Designing a minibinder against a heme-binding protein from Pseudomonadota

Target sequence: MCKTLAHFSAFTQLEYCGVFFPVQKEFAMFARLSSLRSVLCASTILIWSSASIAQPLLRPTLDLASARQIAAGCEAFALKQGWHMVVAIDDAAGQLLHFARMDDALPVSTGVAQLKANTAAGLRLSTRQVREAVKSNQGAQYIPGITVVAGGLPIADAHGQVIGSIGVSGGSEDQDEQCAQAGLAAISFN

Starting binder: EYYYAYMAMNAEELRKFIAFFEKTYRELYGDGGASEETLRKYERAMEFYERQLKKLEEEEAAQ

Predicted structure:
């Protein structure tokens, strides 16, 4: 009974069915060839057809131009507030893509901003959300490269895929988050 | 088109972000400071966030 196959076709769009690979039709002129050669050609074509579905995993990642705009948005907001921020922006793999240190920012904020960005990219959560998540496993906050201090946000595309992160340090937790949010807001209308 | 959207966990978080987003736009561009292109991008982003908010509100109401 093929109930499962009907289930597959309903909303999964398994439109491979009903599509004949034209390669098989066009080269099935076997009547003129020796039977052994025709069989070998058909087998080769079928093997090639079945191998063609494997593809590498593709993942979107933040580009440098967008990272610069996001950082500039936080810096502009911080300047208006009188804050001195460090902004670190990572790509989807948690690798530093862009870094900005405002004049008079605290030296310690250089490392803290990067740690917040690393945490948000690596866990795909804000560092405030990570703080909530580790309440059920307090040892997790001591894993090297993790921070539970707010000011790290994931950056997502319009489809909700996390493509990078922003980490901000230099103010209170709320101020750092607001600067990060201002950066994301600025890129959204620029 | 890409929107670099804030990842909200629930409707309450998204409402707070939308309020901050509107406030940030006003502080950066004020009265009459935005170009037509900037205004259009702002409106498009607001439409995106409002759609996401509606989805979250419907999901929460269904529980």

All structures and binding effects here are model predictions, and experiments might show something different.

Mutant 1. In silico, the affinity of E27D is on par with that of the starting binder, the current lead. The edit shortens an acidic side chain in the binder's first helix. Neither version settles into a reliable position on the target, and the lead stays.

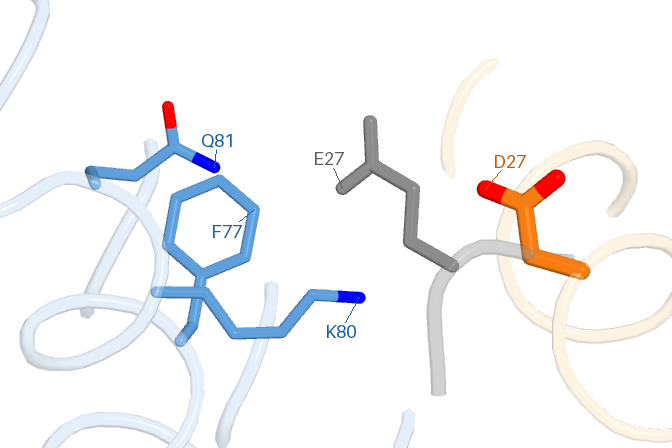
E27D with target Phe77, Lys80 and Gln81; close-ups show old side chains in gray, new ones in orange and target residues in blue. The close-ups each come from a single predicted structure, whose polar contacts are dashed; the text counts only contacts that most of the models share.

Mutant 2. Carrying Y4Q and F17I, the binder is predicted to interact more weakly than the current lead. Two aromatic rings go, one from the N-terminal loop and one from the first helix. Losing hydrophobic surface may hurt, but no dependable contacts are available to explain the decline.

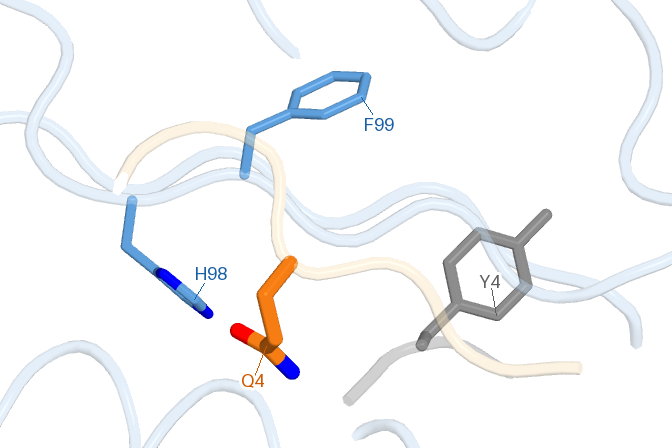
Y4Q with target His98 and Phe99, the old binder laid onto the new pose.

Mutant 3. Swapped into the current lead, L28M leaves predicted binding about the same. The flexible methionine in the first helix rests against target Phe189, whereas the leucine has no well-defined placement. This contact brings no clear gain, so Leu28 stays.

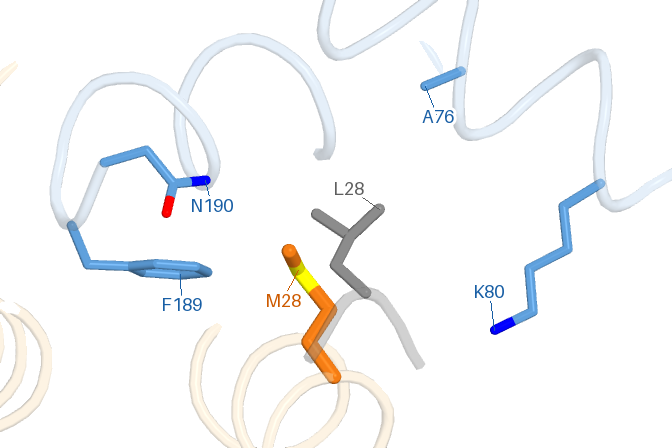
L28M with target Ala76, Lys80, Phe189 and Asn190.

Mutant 4. Together, Y4F and E27D are computed to be affinity-neutral. The binder's loop loses a hydroxyl, and its first helix again gets the shorter acid. Its position remains uncertain, and neither edit is kept.

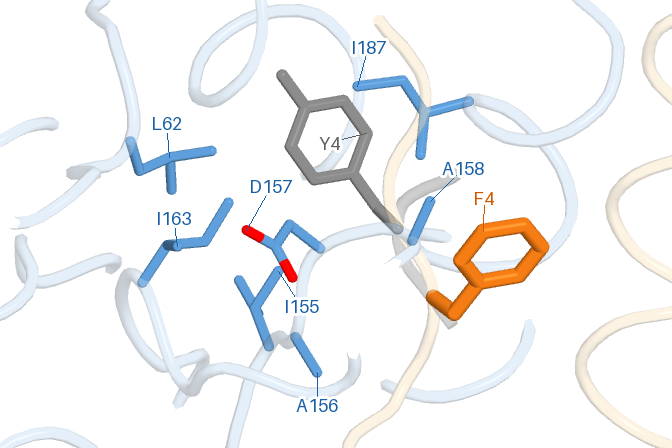
Y4F with target Leu62, Ile155, Ala156, Ile163 and Ile187.

Mutant 5. With T38E and Y49L, the binder is expected to associate less readily than the current lead. Its second helix gains a negative charge and loses an aromatic ring. The docking is too uncertain to say which matters.

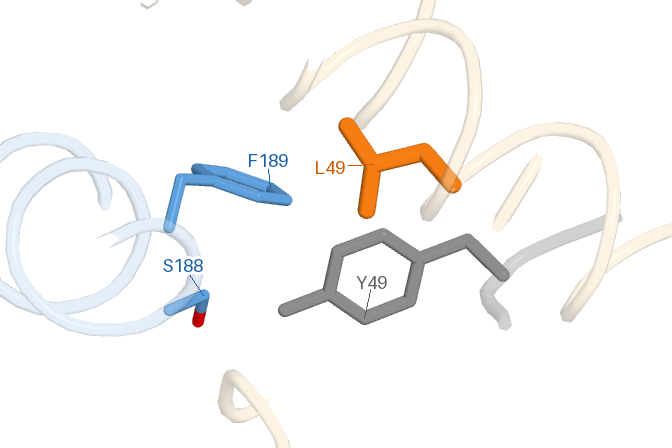
Y49L with target Ser188 and Phe189.

Mutant 6. The modelled affinity of E13Y is level with the current lead's. A ring replaces a charge early in the first helix, but the added surface finds no reliable partner. Glu13 stays.

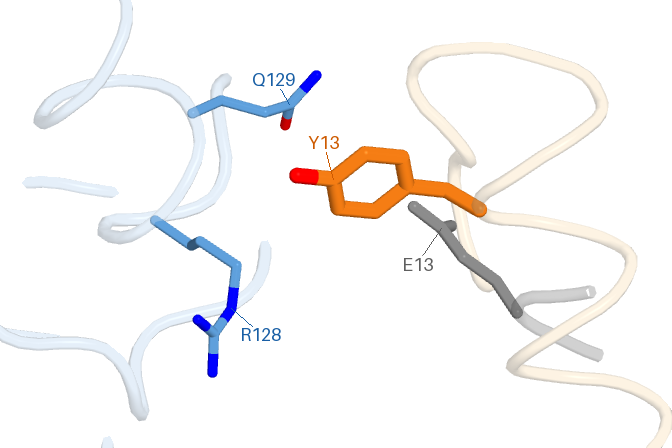
E13Y with target Arg128 and Gln129.

Mutant 7. With K41S, the predicted interaction roughly matches that of the current lead. Trading a long, positive side chain in the second helix for a small polar one leaves the binding mode unresolved. Lys41 stays.

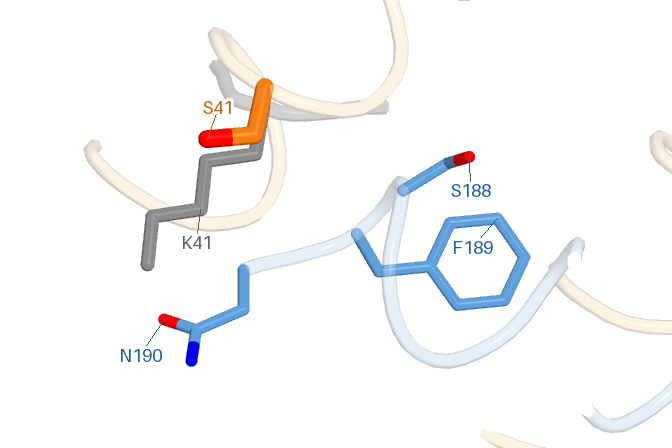
K41S with target Ser188, Phe189 and Asn190.

Mutant 8. Introducing A5Y and E27W impairs predicted binding. Large rings enter the loop and the first helix without anchoring the binder. They may be hard to accommodate, though no trustworthy contacts confirm this.

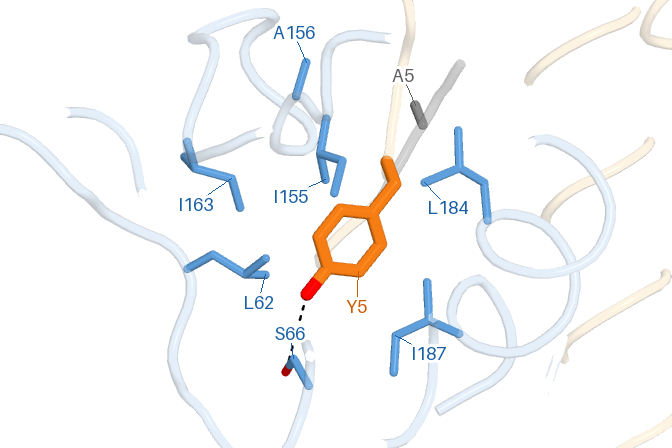
A5Y with target Leu62, Ser66, Ile155, Ala156 and Ile163.

Mutant 9. F48Y is modelled as an affinity-neutral edit. It adds a hydroxyl to a ring in the second helix, but no dependable hydrogen bond or placement results. Phe48 stays.

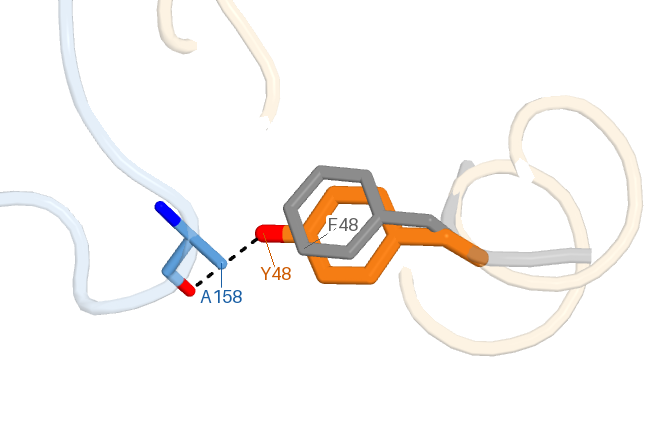
F48Y with target Ala158.

Mutant 10. Bearing E27Q and Y42F, the binder is expected to associate about as readily as the current lead. The first helix loses a charge and the second a hydroxyl. The pose is still uncertain, and the starting binder remains the lead.

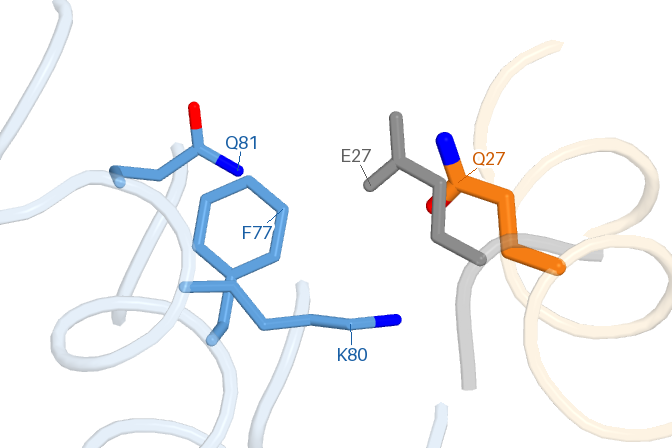
E27Q with target Phe77, Lys80 and Gln81.

Mutant 11. In silico, affinity with F20I and K23E improves greatly over the current lead. Both edits sit in the first helix, which now has a defined place against the target's helices. Binder Ile20 lies against target Gln178 and Gln181, and binder Glu23 against target Phe77. The compact isoleucine may fit beside the glutamines better than a ring does, while glutamate can lay its carbon chain on Phe77 and might suit the nearby target Lys80 better than another lysine would. Neither edit is tested alone, so they share the credit. This mutant becomes the lead.

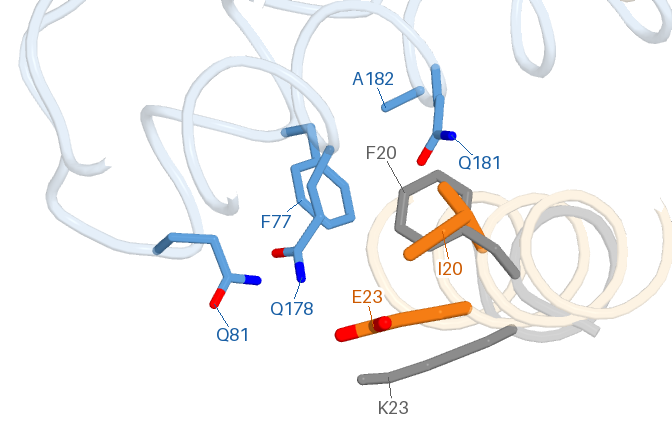
F20I and K23E with target Phe77, Gln81, Gln178, Gln181 and Ala182.

Mutant 12. Carrying F21L and T24V, the binder forms a far weaker predicted interaction than the current lead. In the first helix, Phe21 covers target Ala185, Ser188 and Phe189, but the smaller leucine misses Ser188. Binder Thr24 meets target Phe77, Ala182 and Ala185; valine gives up Ala185 and picks up Ala186 and Phe189. Elsewhere, binder Tyr3, Met9 and Leu28 lose target Ala158, Gln129 and Ala76, respectively. Such scattered losses suggest that altering the middle of the helix shifts the whole binder. Both edits are dropped.

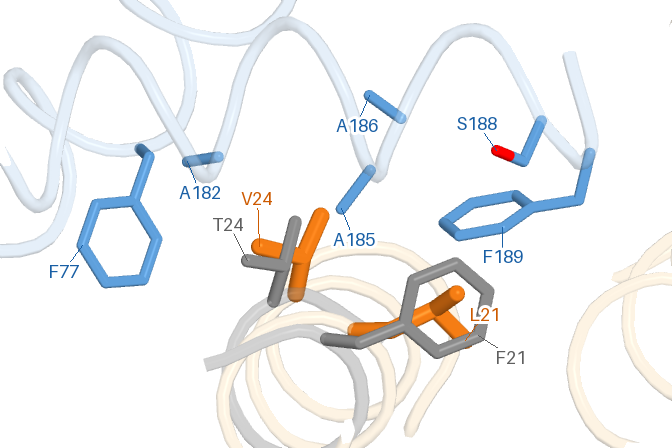
T24V and F21L with target Phe77, Ala182, Ala185, Ala186, Ser188 and Phe189.

Mutant 13. Placed in the current lead, M7I and F21L severely impair predicted binding. Met7, in the binder's loop, had reached target Ala156 and Gly160, which a shorter, branched isoleucine may struggle to do. Now neither edited residue can be placed reliably. F21L is common to two large declines, which casts suspicion on it, although it never appears alone. The lead stays.

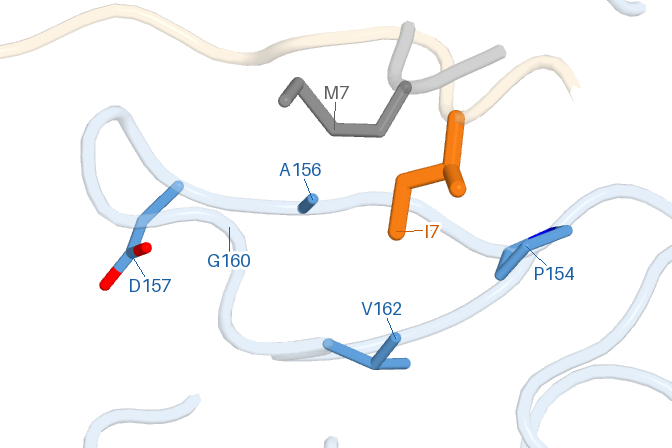
M7I with target Pro154, Ala156, Asp157, Gly160 and Val162.

Mutant 14. The pair Y4F and Y6F is computed to be strongly affinity-reducing. In the lead's loop, Tyr4 nestles among target Leu62, Ser66, Ile163 and Ile187 and hydrogen-bonds to Asp63 and Ser66. Phe4 exchanges all of this for contact with target Leu184. Binder Tyr6 rests on target Leu153, whereas Phe6 only grazes Leu153 and Pro154. Binder Glu23 and Leu28 also lose target Phe77 and Ala76. The loop appears to reseat and disturb the helix, but the effect cannot be pinned on either missing hydroxyl. The lead stays.

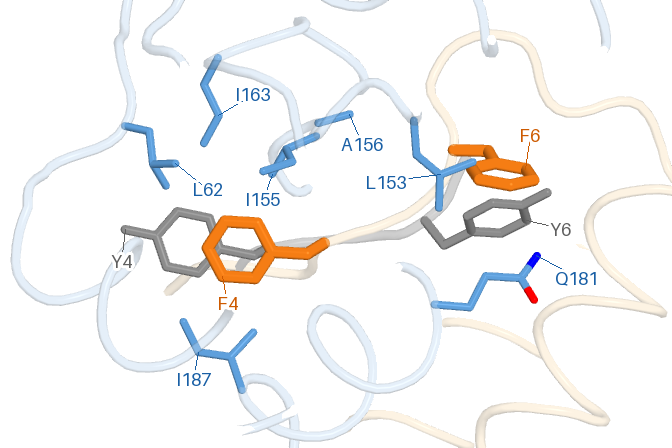
Y4F and Y6F with target Leu62, Leu153, Ile155, Ala156, Ile163 and Ile187.

Mutant 15. With Y25F and A45E, the binder is expected to associate far less readily than the current lead. Position 25, in the first helix, keeps its contact with target Phe189. In the second helix, Ala45 only brushes target Ser188, while Glu45 hydrogen-bonds to it. Binder Glu27 gains a salt bridge to target Lys80, Ile20 gains target Ala182, and Thr24 moves from Ala182 to Phe189. However, binder Glu23 and Glu27 both leave target Phe77. Uncovering that ring or crowding a charge into the interface may outweigh the new bonds, though the contacts do not settle it. Neither edit is kept.

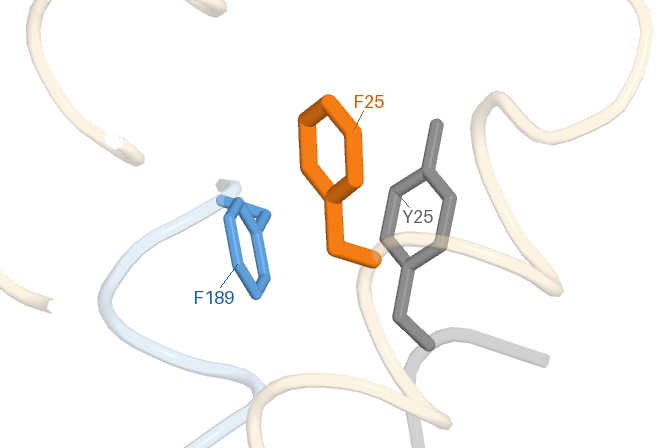
Y25F with target Phe189.

Mutant 16. The modelled affinity of Y4I improves over the current lead. In the loop, Tyr4's contacts with target Leu62, Ser66 and Ile163 disappear, as do its hydrogen bonds to Asp63 and Ser66. Isoleucine keeps target Ile187 and adds Ile70. This single edit shows that those hydrogen bonds are dispensable in the prediction, so their loss alone is unlikely to explain mutant 14. A branched aliphatic group probably fits this hydrophobic site better than a ring. This mutant becomes the lead.

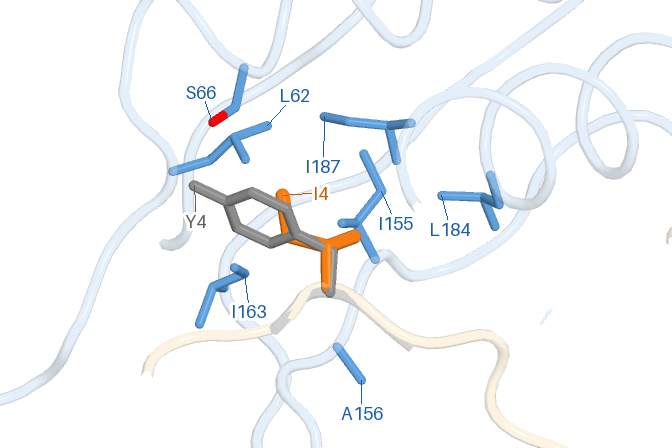
Y4I with target Leu62, Ser66, Ile155, Ile163, Leu184 and Ile187.

Mutant 17. Carrying Y2V and A5I, the binder forms a stronger predicted interaction than the current lead. Both edits are in the loop. Tyr2 has no steady partner, and Val2 only skims target Ala158 and Ser188. Binder Ile5 preserves alanine's backbone hydrogen bond to target Ala156 and adds side-chain contact with Ala156, Asp157 and Ala158. Binder Tyr6 gains target Leu184, while Met7 loses target Val162 and Phe48 loses target Ala158. Valine and isoleucine favor an extended backbone, which may help the loop pair with the target's strand. The edits are not separated, and both are kept.

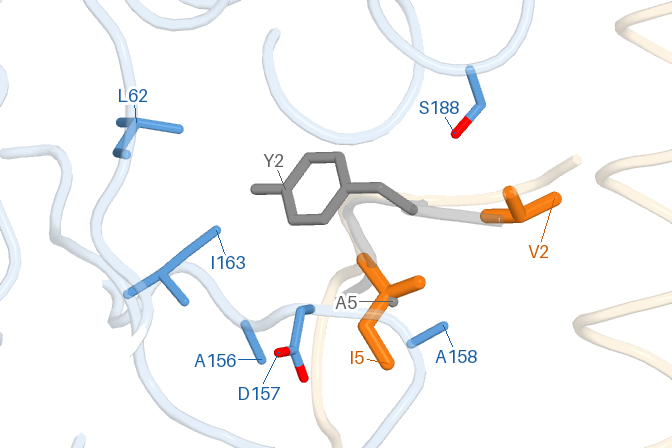
A5I and Y2V with target Leu62, Ala156, Asp157, Ala158, Ile163 and Ser188.

The best design is mutant 17, which carries Y2V, Y4I, A5I, F20I and K23E. Its interface is modelled with confidence, and its predicted binding is far better than the starting binder's.

Final binder: EVYIIYMAMNAEELRKFIAIFEETYRELYGDGGASEETLRKYERAMEFYERQLKKLEEEEAAQ

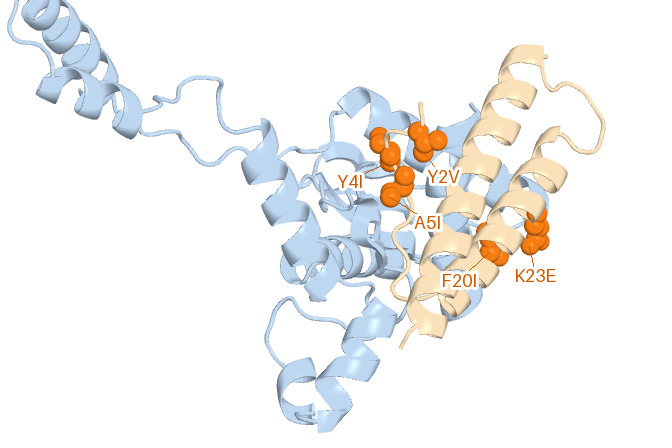
The whole final complex, with the target in pale blue, the binder in pale orange and side chains that differ from the start as orange spheres.

For this target, the predictions favor an N-terminal segment that runs along a target strand, with backbone hydrogen bonds from binder Tyr3 and Ile5 to target Ala158 and Ala156. Branched hydrophobic side chains suit position 4, against target Ile187, and probably position 5. Binder Tyr6 covers target Leu153 and Leu184, and Met7 reaches target Ala156 and Gly160.

In the first helix, the predictions favor a compact hydrophobe at position 20, against target Gln178 and Gln181, together with glutamate at 23. Binder Phe17, Phe21 and Thr24 cover target Ala185, while Glu23, Thr24 and Glu27 cover target Phe77. Target Phe189 is surrounded by binder Phe21, Tyr25, Tyr29, Thr38, Lys41 and Tyr42. Hydrogen bonds join binder Glu13, Glu23, Glu27 and Tyr29 to target Gln129, Gln178, Gln81 and Asn190, respectively.

The predictions argue against shrinking binder Phe21, swapping both Tyr4 and Tyr6 for phenylalanine, or gaining polar bonds at the cost of covering target Phe77. These cautions come from paired edits, so they apply most firmly to the combinations tried.